Target, a YbjN domain-containing protein from Acinetobacter: MLYDEQQVNLTALVNVLKNAFFNVSDIEEDRFRVIVDEFPIFIKFDTEKKRIQLSSLDRVKEHTPSLYLELLEAVNTSNRSLINVHSSVEMYEGFIFLHVEQDISYSKGLIIEQFVELLRLFDKITVAVYRSYIEPVINKN

Starting nanobody (both chains are numbered sequentially, without antibody numbering): QVQLQESGGGLVQAGGSLRLSCAASGSNANAPSMGWYRQAPGKQREFVAISGRFGLDYAGSVKGRFTISRDNAKNTVYLQMNSLEPEDTAVYYCNVGNGRIEYWGQGTQVTVSA

Predicted complex (target, then binder):
């Protein structure tokens, strides 16, 4: 199903995902949360740039300066290998978090089945980034 | 809005066991991260255990003695505490969140006597 640009809005995507049997919650003016394989993915609209951002933010480990430096290097390596996805680490309240994000343009419309498949793929990529780049660093420390 | 209800704290002799529970209710019933922290008098709050997207993790001081588990049907996280020592005495806090918005319980007192 192709939605043109004017048909793509927060309410429309919430309804699409509910009809596909996703658990959708925390609906705000420009964002909501969807559960994929038991864990949340956050969806945010940028209506000026006609983009939908997918993101995840997951706690990894308690912060130490040496571990944080190694993880910065790991995500830099991950980003050189990833296609259409960006990862970063950030510190929040004494813990290191893995942040993964992807932008999807709808400026010329959106194919709904493709959007749902990208959402599922994003979850798998998030796990793959952790397993391939983060976990090896965590395990040697 | 998430409401957290902790239970299972109390007084126990060294070498004993306690099981803490924290039930989460509200709009974040499928919480991505559920965990436990503790704060002893006059000390900073410290990490104890967490269950998240990438599995389980423990503070070094409790590894092998404490076990975190969760029941997703009840949105409840548990902390099984074995071989308790006096230095485990603290207020134990449940933490539920997604890294950007985190919720904390009011805490449950655990006291381990010699």
């Amino acid at each position: 199903m192709l939605y043109d640009e004017q048909q793509v809005n927060l309410t429309a995507l919430v309804n699409v995902l509910k009809n596909a049997f996703f658990n959708v919650s925390d609906i705000e003016e420009d964002r909501f949360r969807v559960i994929v394989d038991e864990f949340p993915i956050f969806i945010k609209f940028d209506t000026e740039k006609k983009r939908i951002q997918l993101s995840s933010l997951d706690r990894v480990k308690e912060h130490t300066p040496s571990l944080y430096l190694e993880l910065l290097e790991a995500v830099n390596t991950s980003n050189r290998s990833l296609i259409n996805v960006h990862s970063s680490v950030e510190m929040y309240e004494g813990f290191i978090f893995l942040h993964v994000e992807q932008d999807i343009s709808y400026s010329k419309g959106l194919i709904i089945e493709q959007f749902v498949e990208l959402l599922r793929l994003f979850d798998k990529i998030t796990v793959a980034v952790y397993r391939s780049y983060i976990e090896p660093v965590i395990n040697k420390n | 809005q998430v409401q957290l209800q902790e239970s299972g704290g109390g007084l126990v002799q060294a070498g004993g066991s306690l099981r803490l529970s924290c039930a989460a209710s509200g709009s974040n019933a499928n919480a991505p991260s559920m965990g436990w922290y503790r704060q002893a008098p006059g000390k900073q709050r410290e990490f104890v255990a967490i269950s998240g997207r990438f599995g389980l993790d423990y503070a070094g001081s409790v590894k092998g003695r404490f076990t975190i588990s969760r029941d997703n049907a009840k949105n409840t996280v548990y902390l099984q505490m074995n071989s308790l020592e006096p230095e485990d005495t603290a207020v134990y806090y449940c933490n539920v969140g997604n890294g950007r918005i985190e919720y904390w319980g009011q805490g449950t007192q655990v006291t381990v006597s010699a």

Every structure and binding outcome described here is a computational prediction rather than a measurement.

## Step 1: F54L

The starting nanobody is the first template, meaning the best design so far. What happens when its CDR2 receives the mutation F54L?

Result: The variant is less likely to bind, by the model, and is set aside. The binder's F54 rests against target D58, L98, T126 and Y130, whereas the leucine variant has no reliably predicted placement. Leucine is also hydrophobic, so the comparison suggests that this patch needs the size or flat face of an aromatic ring as well.

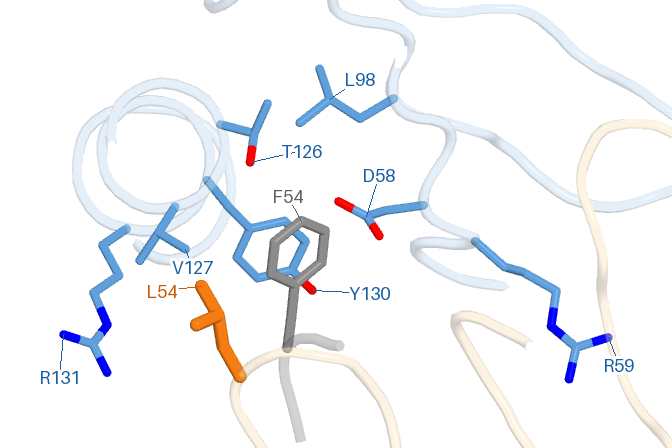
F54L beside target D58, L98, T126 and Y130, with the old side chain in gray, the new one in orange and target residues in blue. Only one of the repeated predictions is pictured each time, with dashes for its possible hydrogen bonds; the text counts only contacts that most of the models share.

## Step 2: I50V

What is the effect of I50V, which shortens a CDR2 side chain by one carbon?

Result: The predicted chance of binding stays about the same, and the template keeps I50. Isoleucine lies against target R59, which valine only grazes. Elsewhere, binder R100 gains contact with target Y92. Either the close fit to R59 matters little or the new contact offsets its loss.

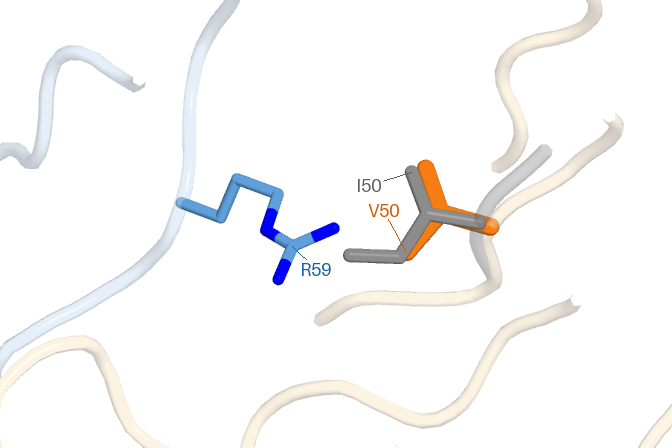
I50V next to target R59.

## Step 3: G99M

How does the nanobody respond to G99M, which gives a CDR3 glycine a long, nonpolar side chain?

Result: By the model, it is about as likely to bind as before, so G99 stays. Glycine only brushes target L57, Y92 and F97, while methionine settles against target F42. There appears to be room for a side chain here, but the added hydrophobic contact brings no clear benefit.

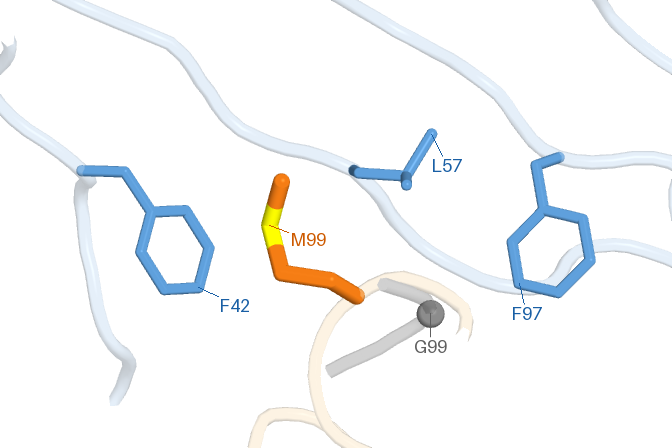
G99M with target F42, L57 and F97.

## Step 4: A31P

What follows from placing a proline in CDR1 with A31P?

Result: The model finds this variant more likely to bind, and it becomes the template. Alanine has no consistent contact with the target, and proline reaches target R33 and F39 only lightly. The larger changes are at other binder residues: the A29 backbone now hydrogen-bonds to target R33, N30 hydrogen-bonds to the backbone of target E38, and R100 meets target Y92. Proline restricts backbone rotation, so it may hold CDR1 in a shape that lets its neighbors form those bonds.

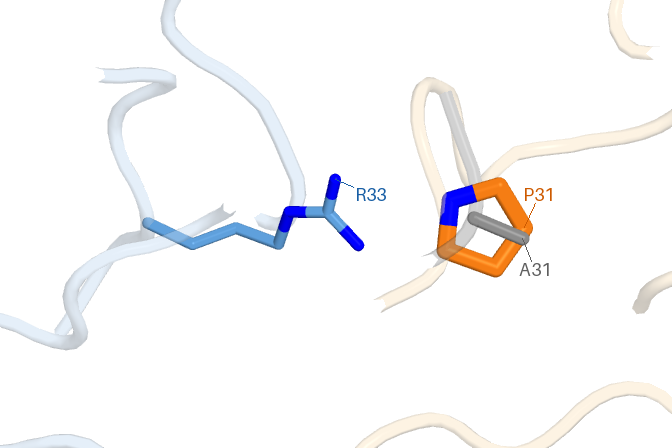
A31P near target R33.

## Step 5: A29W and N30I

With P31 in place, what do two bulky hydrophobic mutations in CDR1, A29W and N30I, do together?

Result: They leave the nanobody less likely to bind in the prediction, and neither is kept. Binder W29 leans on target R33, but the backbone hydrogen bond that A29 made to it is gone. Binder N30 lay against target I35 and bonded to the E38 backbone, whereas I30 only skims R33 and I35. Binder R53 also gains contact with target T126. Trading two hydrogen bonds for nonpolar contact is a plausible cause, though the effects of the two mutations cannot be separated.

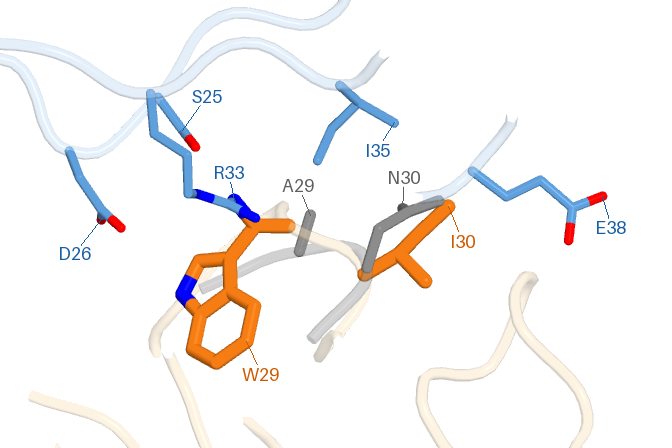
A29W and N30I with target S25, D26, R33, I35 and E38.

## Step 6: S27G and D57S

How does the template fare with S27G in CDR1 and D57S in CDR2?

Result: Binding becomes much less likely, by the model, and both mutations are dropped. In the template, binder S27 lightly touches target S25 and D26, and binder D57 forms a salt bridge with target K61. The variant cannot be placed with confidence. An uncharged serine cannot make that salt bridge, which makes D57S a natural suspect, but glycine could also loosen CDR1.

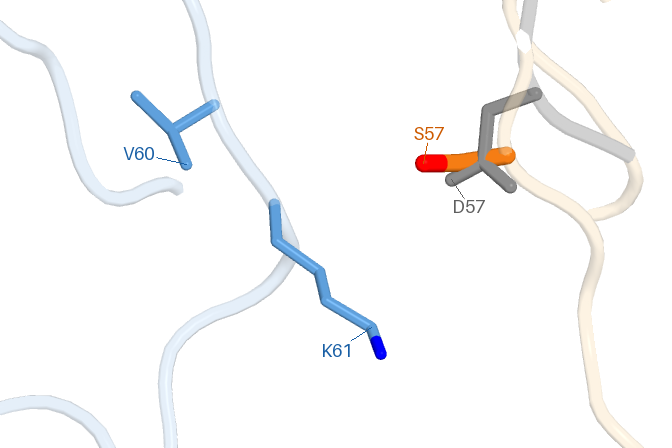
D57S beside target V60 and K61.

## Step 7: A29M and F54E

What comes of pairing A29M in CDR1 with F54E in CDR2?

Result: The pair makes predicted binding far less likely, so the template is unchanged. No dependable complex emerges for the variant. In the template, the binder's A29 backbone bonds to target R33, and F54 adds a backbone hydrogen bond to target R131 to its usual ring contacts. Glutamate would bring a negative charge to a partly hydrophobic patch beside the acidic target D58. That mismatch could explain the result, although A29M may contribute.

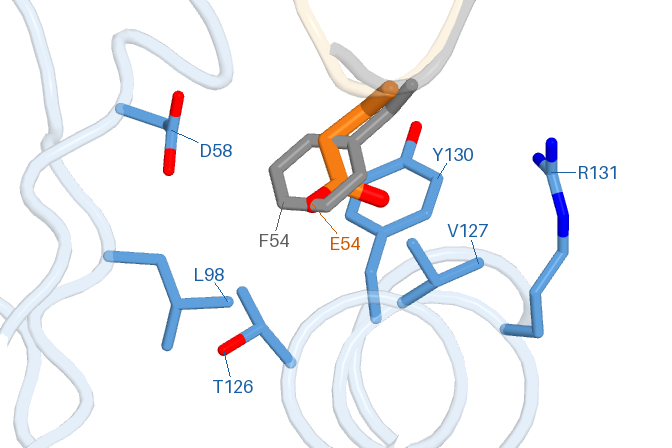
F54E, with the variant laid onto the earlier design's pose, among target D58, L98, T126, Y130 and R131.

## Step 8: N98L

What does N98L do, replacing a CDR3 amide with a nonpolar side chain of similar size?

Result: With leucine the nanobody is less likely to bind, according to the model, and N98 is retained. The binder's asparagine hydrogen-bonds to target D26 and R33. Leucine still rests against R33 but makes neither bond. An amide can both donate and accept hydrogen bonds, which probably suits these oppositely charged partners better than a hydrocarbon does.

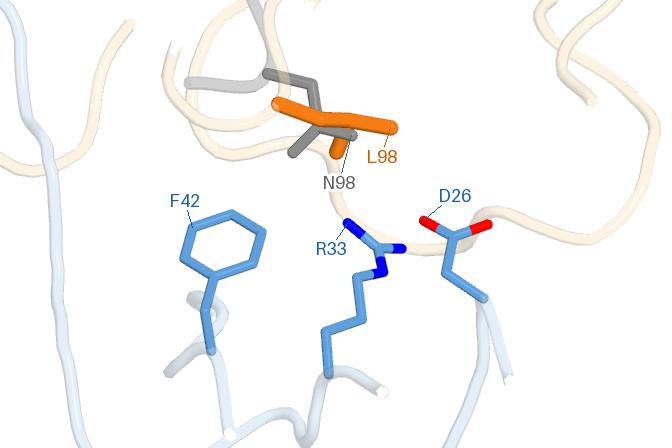
N98L with target D26, R33 and F42.

## Step 9: F54W

How does tryptophan compare with phenylalanine in the CDR2 mutation F54W?

Result: The modelled likelihood of binding is essentially unchanged, and F54 stays. Binder W54 keeps contact with target D58, T126 and Y130 and reaches V127, while giving up L98 and the backbone bond to R131. Elsewhere, binder F47 and D57 press against target F95 and K61, respectively, but A29 and N30 lose their hydrogen bonds and N30 leaves target I35. The patch seems to accept a larger aromatic ring, with gains and losses roughly balancing.

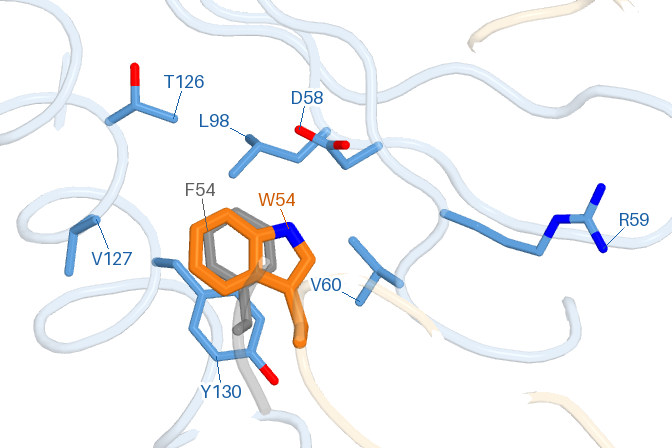
F54W with target D58, L98, T126, V127 and Y130.

## Step 10: P32S and I101T

What happens when two hydroxyl side chains are introduced, through P32S in CDR1 and I101T in CDR3?

Result: This variant is far more likely to bind, by the model, and becomes the template, carrying P31, S32 and T101. Binder P32 sat against target P40, whereas S32 lightly touches target F39, P40, F42, L57 and D58. Neither isoleucine nor threonine at binder position 101 makes a lasting contact.

Elsewhere, binder N30 gains contact with target E38, and framework F47 with target R59 and F95. The hydrogen bonds from binder F54 to target R131 and from binder N95 to target R59 disappear, as does the contact of binder R100 with target Y92. These shifts do not clearly explain so large a gain. Serine may let CDR1 settle better, but neither mutation is tested alone.

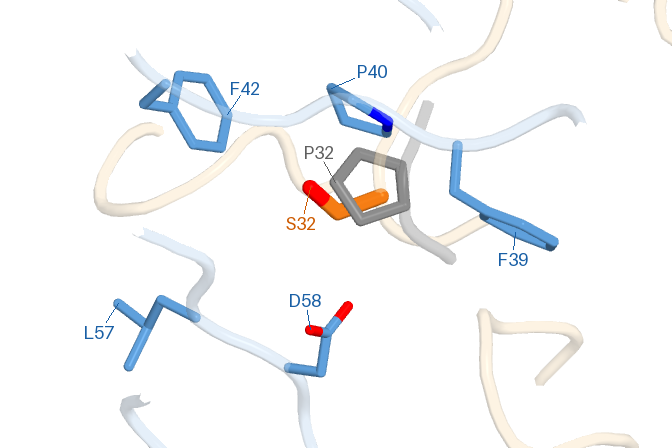
P32S with target F39, P40, F42, L57 and D58.

## Step 11: I50L

On this new template, what is the effect of changing the branching of a CDR2 side chain with I50L?

Result: The model rates binding about equally likely, so I50 remains. Both isoleucine and leucine lie against target R59. Together with the valine in step 2, this suggests that the exact shape of a branched nonpolar residue matters little here.

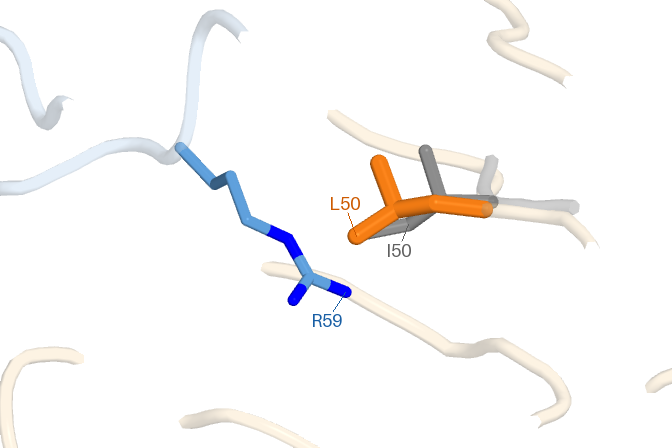
I50L next to target R59.

## Step 12: S32L

What results from S32L, which puts a larger, hydrophobic side chain in CDR1?

Result: Leucine makes the nanobody less likely to bind in the model, and S32 is kept. In place of serine's light, widespread touches, binder L32 presses on target P40 and D58, and binder R53 gains a hydrogen bond to target S56. Firmer contact is therefore not necessarily better. Leucine may crowd the site or cover the charged D58 without offering it a polar partner.

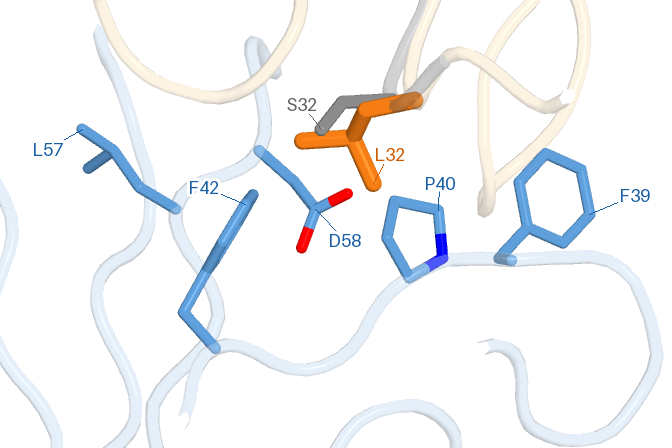
S32L with target F39, P40, F42, L57 and D58.

## Step 13: S32G and G99Q

How does the design fare when S32G removes a side chain from CDR1 and G99Q adds one to CDR3?

Result: By the model it is much less likely to bind, and neither mutation goes forward. Binder G32 grazes only target F39 and P40, losing serine's reach to F42, L57 and D58. Binder Q99 rests on target F42 and L57, which glycine merely brushed, while binder R53 and R100 gain contact with target V127 and Y92, respectively. G32 might make CDR1 too flexible. Alternatively, since methionine was tolerated at position 99 on an earlier template, glutamine's polarity rather than its size might be unwelcome against those hydrophobic residues.

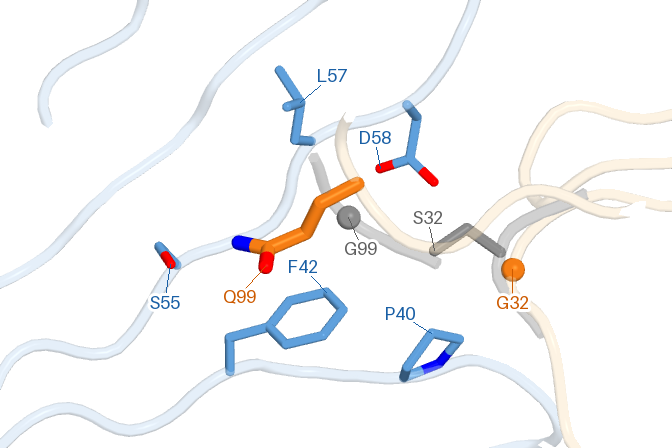
S32G and G99Q with target P40, F42, L57 and D58.

## Step 14: S32Y and F54Q

What is the outcome of combining S32Y in CDR1 with F54Q in CDR2?

Result: The predicted likelihood of binding falls sharply, and the template stands. The model finds no trustworthy arrangement for this variant, so there are no new contacts to inspect. Tyrosine could overfill the space near target P40 and D58, and glutamine removes the ring that lies on target L98 and Y130. Either change, or both, could be responsible.

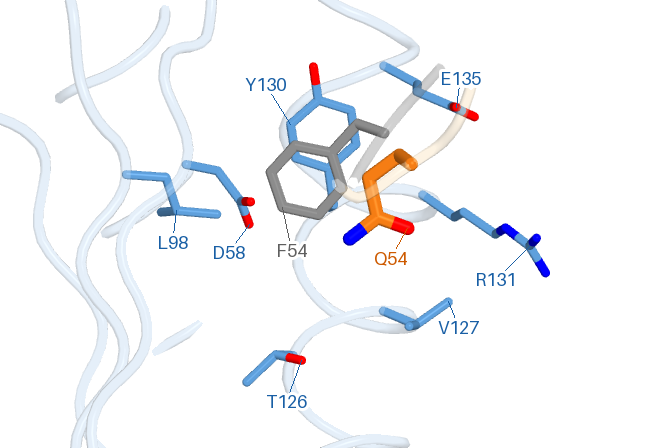
F54Q with target D58, L98, T126 and Y130.

## Step 15: F54H and E102M

What do F54H in CDR2 and E102M in CDR3 do together?

Result: The variant is less likely to bind, by the model, and is not adopted. Of phenylalanine's target partners D58, L98, T126 and Y130, binder H54 keeps only Y130. Binder E102 had no stable contact, while M102 lies against target Y92 and F97. The smaller, more polar histidine ring probably covers its patch too poorly, though the methionine's own effect is unknown.

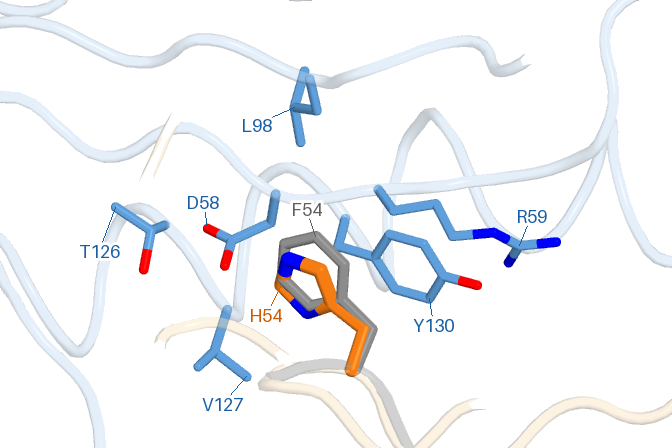
F54H with target D58, L98, T126 and Y130.

## What the target wants

The best design overall comes from step 10. It carries A31P, P32S and I101T, has a confidently predicted interface and, by the model, is far more likely to bind than the starting nanobody.

Its sequence: QVQLQESGGGLVQAGGSLRLSCAASGSNANPSSMGWYRQAPGKQREFVAISGRFGLDYAGSVKGRFTISRDNAKNTVYLQMNSLEPEDTAVYYCNVGNGRTEYWGQGTQVTVSA

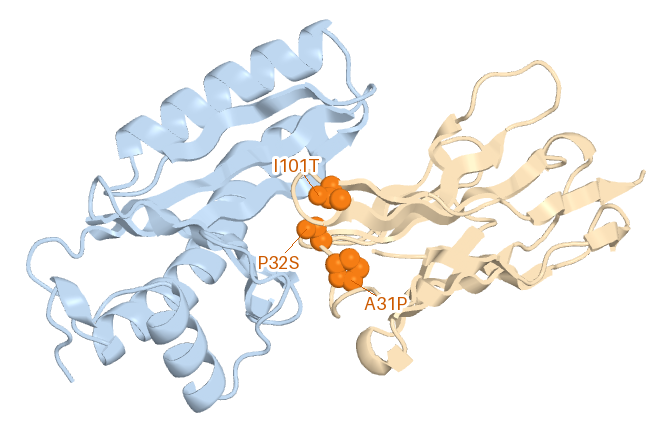
The final complex, with the target in pale blue, the binder in pale orange and the side chains that differ from the start as orange spheres.

In CDR2, the predictions favor a large, hydrophobic aromatic residue at position 54, phenylalanine or tryptophan, against target D58, T126 and Y130. Beside it, binder R53, which is never varied, forms salt bridges with target D58 and D123 and a hydrogen bond to the P40 backbone. The acidic binder D57 pairs with target K61. Position 50 accepts isoleucine, leucine or valine near target R59, and framework Y37 and F47 engage target R59 and F95.

In CDR1, they favor proline at 31 and a small serine at 32, with A29 and N30 hydrogen-bonding to target R33 and E38. In CDR3, they favor a polar N98 bonding to target D26, while R100 lies on target L57 and forms a salt bridge with target E90. Threonine at 101 belongs to the best design, but its own contribution is unknown.

The predictions argue against leucine at binder positions 32, 54 and 98. With less certainty, because the mutations come in pairs, they also discourage polar or acidic residues at 54, glycine or tyrosine at 32, glutamine at 99, bulky hydrophobic residues at 29 and 30, and losing the charge at 57. Extra contact is not enough to improve predicted binding, and it appears especially costly when it replaces hydrogen bonds.